# Antibody loops at the calmodulin interface

The target is calmodulin from Entamoeba histolytica.

Target sequence: MTEEELRQVFDIFAFEGTDYITTVSLKRVMTTLGEKLTNEEINAMIKEADTDKDGKISFEEFKRVVTSE

Starting antibody Fv: VH: QVQLQQSGTELMRPGASVKISCKAFGYDITSNHMNWMKQRPGQGLDWIGYIIAAFDYDTNNRKFKGKATLTVDRSSSTAYMELSSLTSEDSAVYYCARLGLFKSDRGYWGQGTLVTVSA VL: DIVLTQSPTYLAVSLGQRATISCRASESIKLLFFRPLHWYQQKPGQPPKLLIYRVSNLASGIPARFSGSGSRTDFTLTINPVETDDVATYYCQQMDVLKITFGSGTKLEIK

This is the structural model for those sequences.
Amino acid sequence: MTEEELRQVFDIFAFEGTDYITTVSLKRVMTTLGEKLTNEEINAMIKEADTDKDGKISFEEFKRVVTSE
Amino acid sequence: QVQLQQSGTELMRPGASVKISCKAFGYDITSNHMNWMKQRPGQGLDWIGYIIAAFDYDTNNRKFKGKATLTVDRSSSTAYMELSSLTSEDSAVYYCARLGLFKSDRGYWGQGTLVTVSA
Amino acid sequence: DIVLTQSPTYLAVSLGQRATISCRASESIKLLFFRPLHWYQQKPGQPPKLLIYRVSNLASGIPARFSGSGSRTDFTLTINPVETDDVATYYCQQMDVLKITFGSGTKLEIK
Repeated sequence: MTEEELRQVFDIFAFEGTDYITTVSLKRVMTTLGEKLTNEEINAMIKEADTDKDGKISFEEFKRVVTSE
Repeated sequence: QVQLQQSGTELMRPGASVKISCKAFGYDITSNHMNWMKQRPGQGLDWIGYIIAAFDYDTNNRKFKGKATLTVDRSSSTAYMELSSLTSEDSAVYYCARLGLFKSDRGYWGQGTLVTVSA
Repeated sequence: DIVLTQSPTYLAVSLGQRATISCRASESIKLLFFRPLHWYQQKPGQPPKLLIYRVSNLASGIPARFSGSGSRTDFTLTINPVETDDVATYYCQQMDVLKITFGSGTKLEIK
């Protein structure tokens, strides 16, 4: 997976006009992809990736999550 | 009721192009991704790509880059896949599908479109 | 890109016995924060039918004799007991960073 490809995917999930994935933007994208997630489920996804505890996911945090393990 | 209805069988000559349709019933085509798969007789499923109309985003398997073009016509609730420069290797059944990701417990598949390319 | 390798390619099982189908991913399966590894059944002339979603969740209308397990790279579909209606080809399927891969397939037969 190239960094350019990761950037393209990240930009789909990012909140409009920011460089962050938020609970709002993640819920919007997952709903558009046909998933019916509760607010608790969305918050849990953000919390797992949010290493700096700011309640949102930077590109670097996103890259770490999808390239690790 | 959610349903995907594909266009009928295509009998084609090498070098031609074909455009396959997939009409969505029972929900908004722009609110979901639309996948396309190829299956040659007696063989497995090859993912061609998908399109997410709401985000103006599409991607495909590297193997099909330059071969398949994906579009959506929102007004008719129809997704399209165009296959170019047809060869006998393109003879297969092609499916459109809405695939489950997280909590969706059901994928919705079209009935398949047979494309036969013969000299 | 992730490759999904299924084993065995062909599986013959007696009626009433257990069938075990393996799916191995070339890399850990992850989409953001979950593992979208799914199992499908396909009979000749039909589109695939979803059996199991997200590793272990039984799809609506699928009998409880189907189950899924696994983690990271190693996943298993179990059919117990096997019935005549289970003669089909089985595929695992994943999404990695919005790219989709199907497994190589396992054809189940009754011996």

All structures here are computer models, and every effect on binding is predicted from those models rather than measured.

## CDR-H3 and the surrounding loops

HC K103F leaves predicted binding about the same (HC and LC are the antibody's heavy and light chains, each numbered sequentially). The phenylalanine keeps the lysine's backbone hydrogen bond to target E35 and its packing against L37 and E41. The salt bridge to E41 goes, as does LC L32's contact with target F62. The charge therefore seems dispensable, and the starting design remains the incumbent.

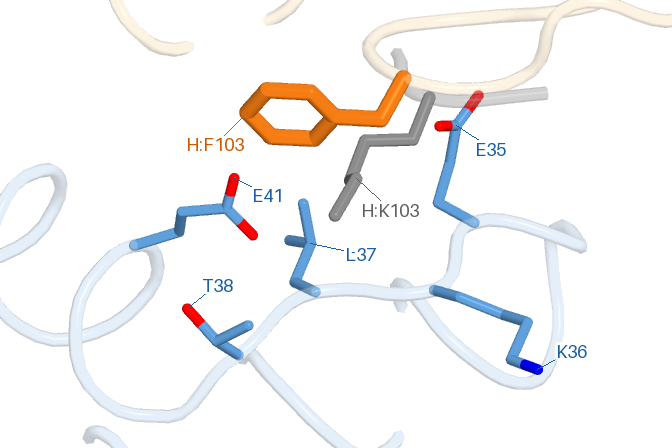
HC K103F beside target E35, L37 and E41, with the old side chain gray, the new one orange and target residues blue. Only one of the repeated predictions is pictured each time, with dashes for its possible hydrogen bonds; a bond that most other predictions lack is treated as absent in the text.

HC Y57D together with LC L98G underperforms in silico. In the incumbent, HC Y57 rests on target I12 and LC L98 on target V9. Neither aspartate nor glycine is a natural partner for those greasy side chains, but the variant cannot be placed reliably, and the two effects cannot be separated.

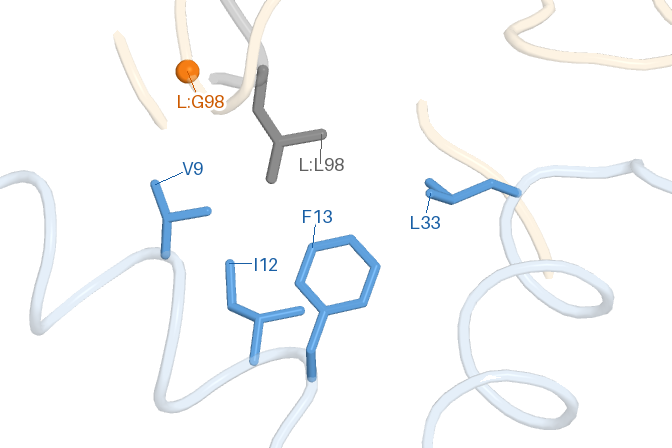
LC L98G, overlaid on the earlier pose, near target V9, I12, F13 and L33.

HC T30I with HC G100H makes no appreciable difference in silico. Both sites are peripheral in the incumbent: T30 has no consistent partner, and G100 only grazes target E35. The variant's placement is uncertain, and neither edit is kept.

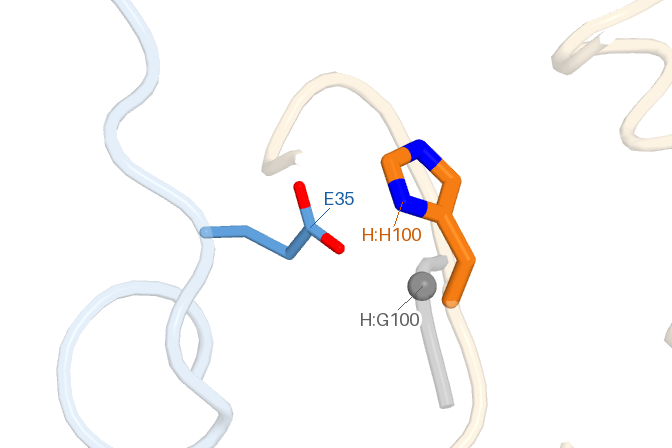
HC G100H next to target E35.

## The light-chain loops and CDR-H2

LC D96N is expected to enhance affinity and becomes the incumbent. Neither residue steadily touches the target from this CDR-L3 position, and HC F102 even loses its packing on target E35, so contacts do not explain the gain. Removing a negative charge may help against this acidic target.

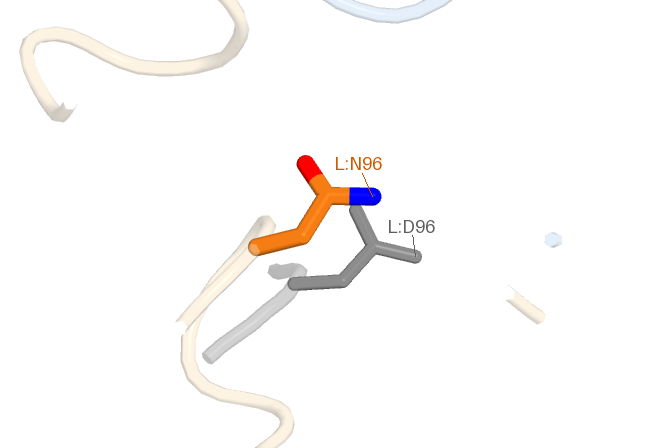
LC D96N, with no target residue near enough to draw.

With LC S28N and LC R35G, predicted binding holds steady. S28's contact with target E69 and R35's salt bridge to target E48 both disappear, with no replacement from the new residues. Again an ion pair appears expendable, perhaps because water competes well for exposed charges. The incumbent stays.

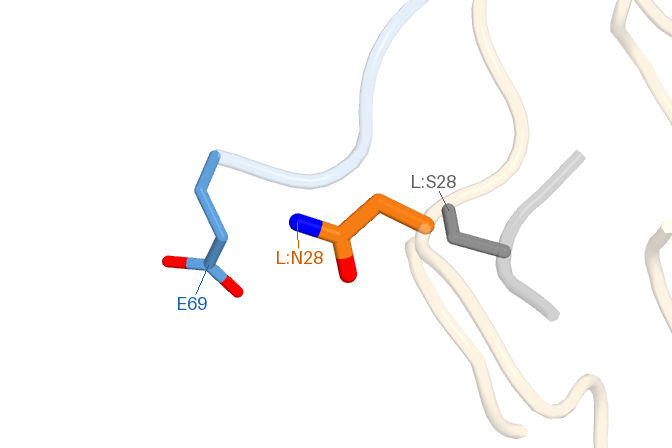
LC S28N beside target E69.

HC F55Y gives weaker predicted binding. F55, in CDR-H2, lies against target I12, V29 and T32. A hydroxyl could be awkward on that largely nonpolar patch, though without a dependable model of the variant this is conjecture.

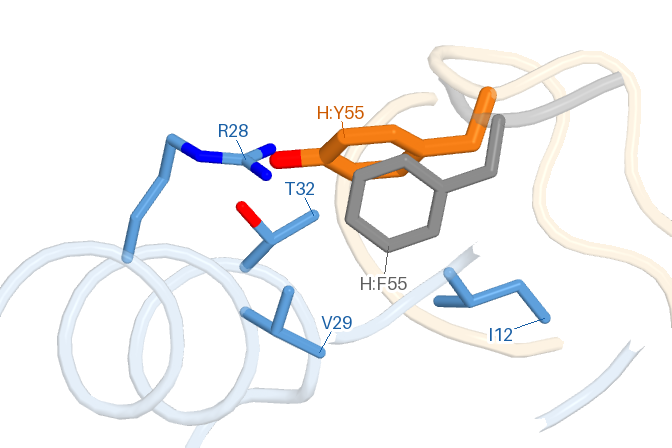
HC F55Y, superimposed on the earlier pose, near target I12, V29 and T32.

LC L31I performs on par with the incumbent in silico and is set aside. Leucine has no persistent contact here, and isoleucine merely brushes target M45 and E48, apparently too little to matter.

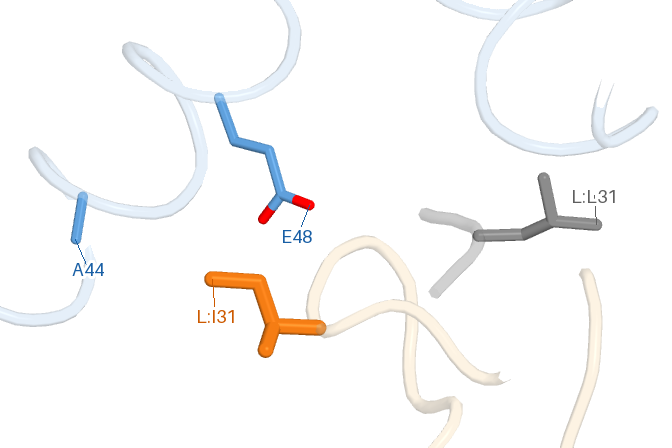
LC L31I near target A44 and E48, with the old binder overlaid on the new pose.

LC L98G, this time alone, is expected to reduce affinity sharply. The incumbent's leucine packs against target V9 and F13, and the glycine variant has no well-defined pose. Glycine removes the whole hydrophobic side chain and may also loosen CDR-L3. This edit could well account for the earlier setback alongside HC Y57D.

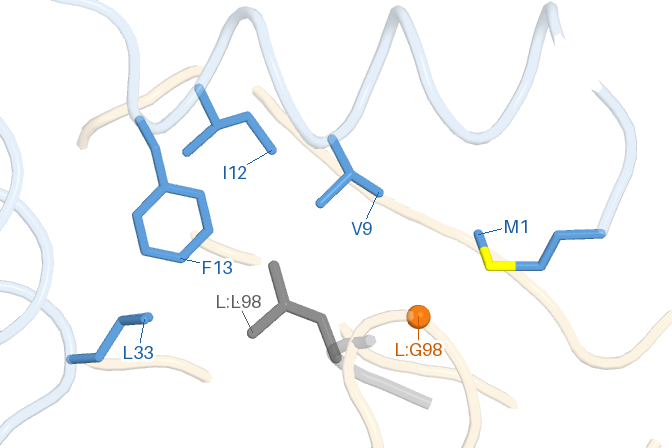
LC L98G, placed on the earlier pose, among target M1, V9, I12 and F13.

## The hydrophobic face and its rim

Predicted binding is weaker for HC F102I plus LC F34V. HC 102 keeps its backbone hydrogen bond to target E35, but its packing moves from L37 and M45 to M30 and E35. LC F34 rests on target M30, whereas valine makes no lasting contact. Both edits trade a ring for a smaller branched side chain, so underfilling is plausible, though either could be responsible.

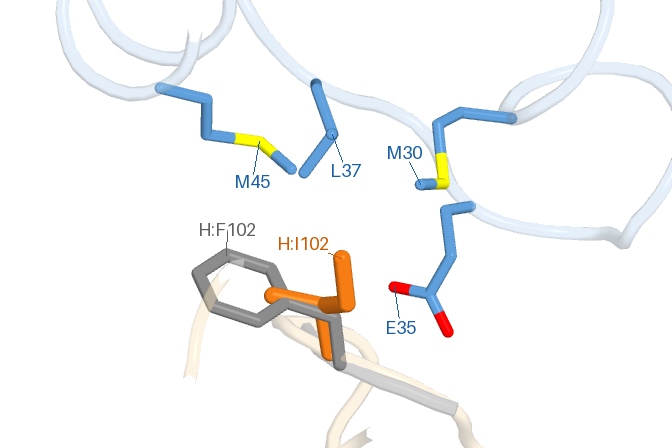
HC F102I among target M30, E35, L37 and M45.

HC N32V combined with HC F55H also underperforms in silico. N32 only skims target T32, L33 and G34, while F55 covers I12, V29 and T32. Putting a more polar ring on that patch is the likelier culprit, but the edits come together and the resulting pose is unreliable.

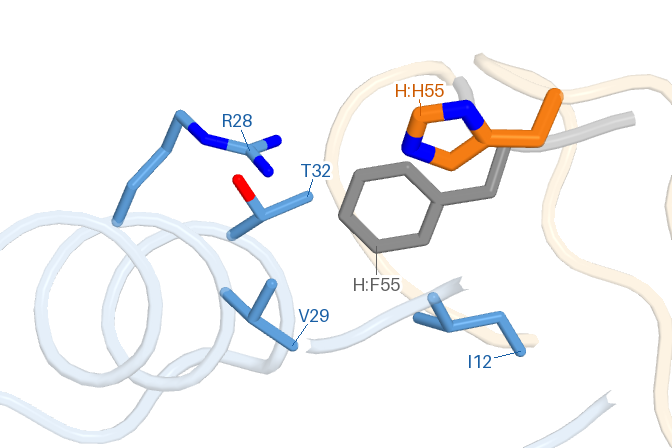
HC F55H, laid over the earlier pose, near target I12, V29 and T32.

LC L32E outperforms the incumbent in silico and replaces it. The leucine's packing on target F62 and V66 gives way to a backbone hydrogen bond with target E48. LC L31 now reaches target V65, LC F33 reaches A44 and HC Y57 reaches V9, while LC F34 leaves M30. Since the new bond uses the backbone, the benefit probably comes from CDR-L1 settling differently. Adding negative charge is evidently acceptable here.

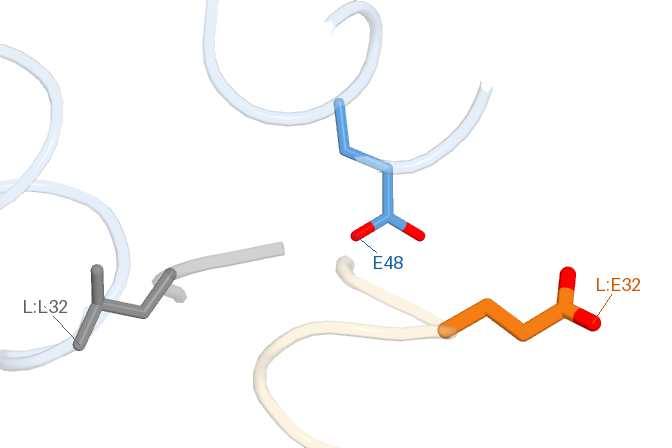
LC L32E beside target E48, with the old binder superimposed on the new pose.

For HC F55G with LC L98N, predicted binding is far weaker. In the incumbent, F55 covers target I12, V29, T32 and L33, and L98 meets M1, L6, V9 and V66. No convincing pose emerges for the variant. Stripping hydrophobic side chains from both sites at once likely explains the drop, though their shares are unknown.

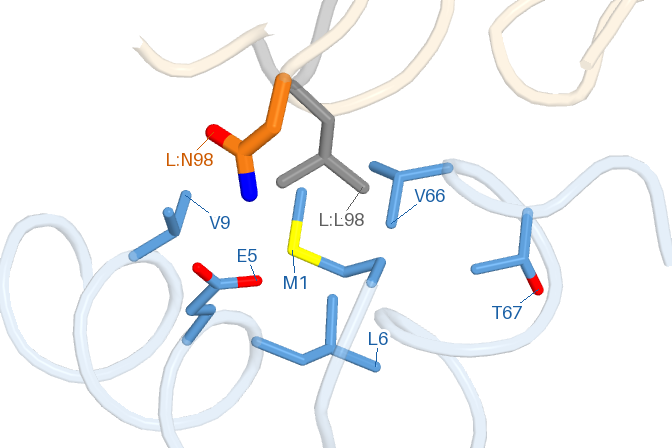
LC L98N, overlaid on the earlier pose, near target M1, L6, V9 and V66.

HC S31H with LC F34W yields stronger predicted binding, and both edits carry forward. HC 31 exchanges a backbone hydrogen bond to target G34 for glancing contact with T32, L33 and G34. Tryptophan retains the phenylalanine's packing on target M45, I57 and V65 and its backbone bond to E48. It also reaches F13, L26, E48 and F62, and hydrogen-bonds to the M45 backbone. A larger ring with an NH donor suits this pocket and is the probable source of the gain, although it is never tested alone.

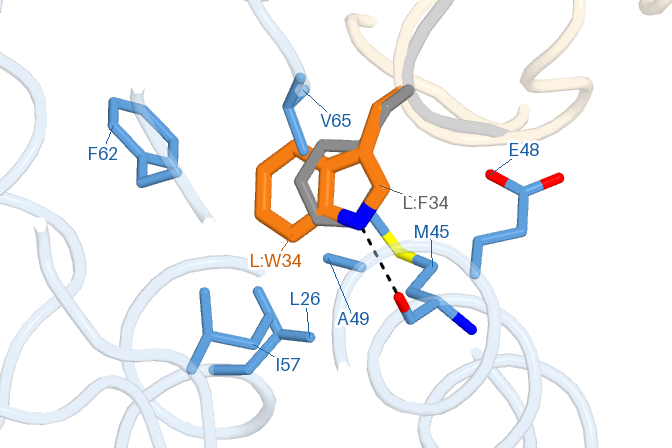
LC F34W among target L26, M45, E48, I57, F62 and V65.

HC F55Y paired with HC F102W is expected to leave affinity roughly unchanged, so the incumbent stands. Y55 keeps target I12, V29 and T32 but loses L33. W102 keeps M30 and M45 but loses F13 and the backbone bond to E35. Tyrosine at 55 is thus tolerable in this setting, whether because of its partner edit or the changes adopted since its solo test.

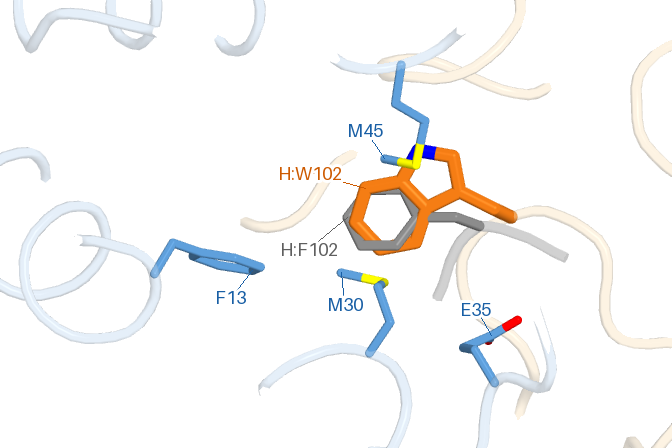
HC F102W near target F13, M30, E35 and M45.

## Along the target's first two helices

HC Y57S is expected to enhance affinity and joins the incumbent. Tyrosine packs on target Q8, V9 and I12, and serine on I12 alone. Lost contact does not explain an improvement, but a smaller residue may let CDR-H2 sit more comfortably against the helix.

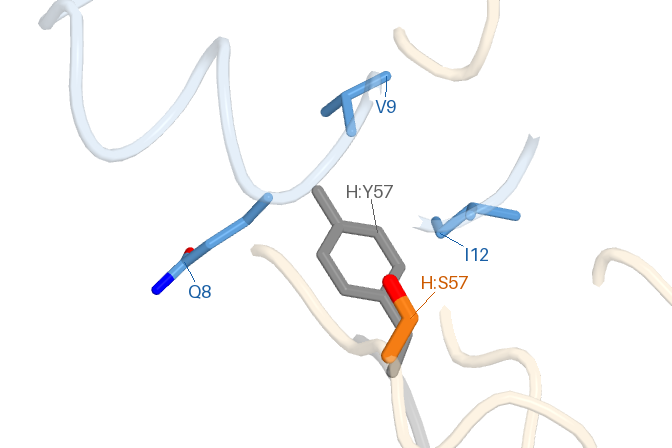
HC Y57S beside target Q8, V9 and I12.

LC L98P underperforms in silico. Proline still touches target V9 but loses F13. HC L101 and HC F102 pick up F13, and HC F102 gains M30, while HC I52 loses L33, HC L101 loses M30 and LC V97 loses F62. Proline's shorter reach and constrained backbone may force a poorer fit across the interface.

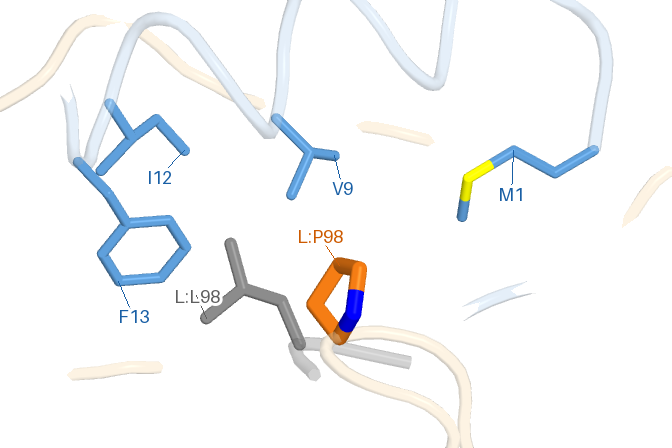
LC L98P near target M1, V9, I12 and F13.

Predicted binding is stronger with HC H33V and HC G100M, and this variant becomes the incumbent. Marginal contacts turn into proper packing, with V33 on target L33 and M100 on target E35. HC L101 gains target F13 and LC N96 gains M1, while HC S57 loses I12 and LC W34 loses I57. Nonpolar side chains seem to fill this edge better, but the credit belongs to the pair.

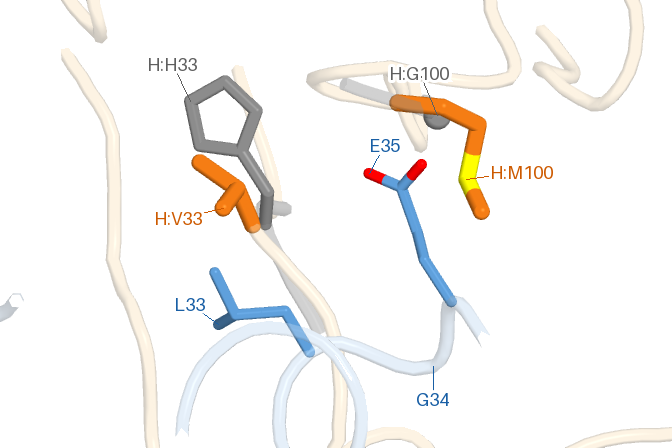
HC G100M and HC H33V beside target L33, G34 and E35.

HC V33P is expected to reduce affinity and is dropped. Proline still packs on target L33, and HC S57 regains target I12, so the contacts offer no explanation. Backbone strain in CDR-H1 is one possibility.

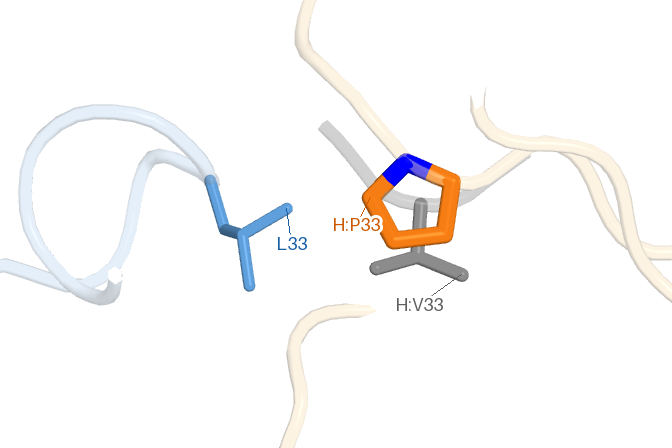
HC V33P against target L33.

## What this calmodulin wants from a binder

The best design carries HC S31H, H33V, Y57S and G100M with LC L32E, F34W and D96N. It has a confidently modelled interface and far stronger predicted binding than the start.

Final sequence: VH: QVQLQQSGTELMRPGASVKISCKAFGYDITHNVMNWMKQRPGQGLDWIGYIIAAFDSDTNNRKFKGKATLTVDRSSSTAYMELSSLTSEDSAVYYCARLMLFKSDRGYWGQGTLVTVSA VL: DIVLTQSPTYLAVSLGQRATISCRASESIKLEFWRPLHWYQQKPGQPPKLLIYRVSNLASGIPARFSGSGSRTDFTLTINPVETDDVATYYCQQMNVLKITFGSGTKLEIK

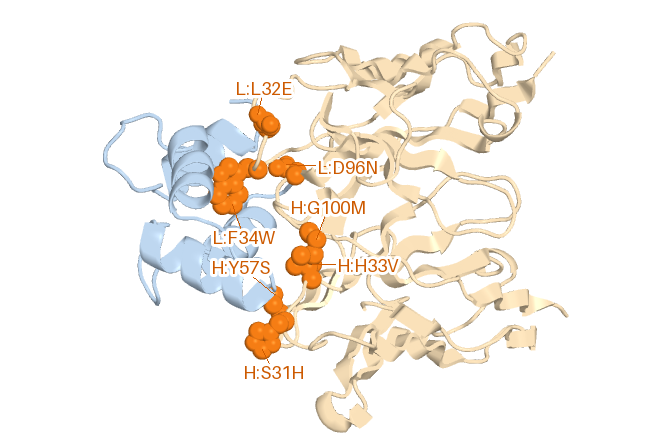
The final complex, with the target pale blue, the binder pale orange and side chains that differ from the start as orange spheres.

The predictions favor broad hydrophobic coverage. LC 34 suits a large aromatic, with tryptophan contacting target F13, L26, M45 and F62. HC 55 suits phenylalanine over target I12, V29, T32 and L33, and HC 102 suits an aromatic beside target L37 and M45. Leucine is favored at LC 98: every variant replacing it underperforms, although the final model shows no steady contact for it. At the edge, HC V33 and HC M100 together suit target L33 and E35.

Backbone hydrogen bonds tie CDR-H3 to target E35 and CDR-L1 to target E48, while the salt bridges tested appear optional. The models also prefer serine at HC 57, glutamate at LC 32 and asparagine at LC 96, so more grease is not always better.

The predictions argue against shrinking the central hydrophobic side chains, making HC 55 more polar, or placing proline at HC 33 or LC 98.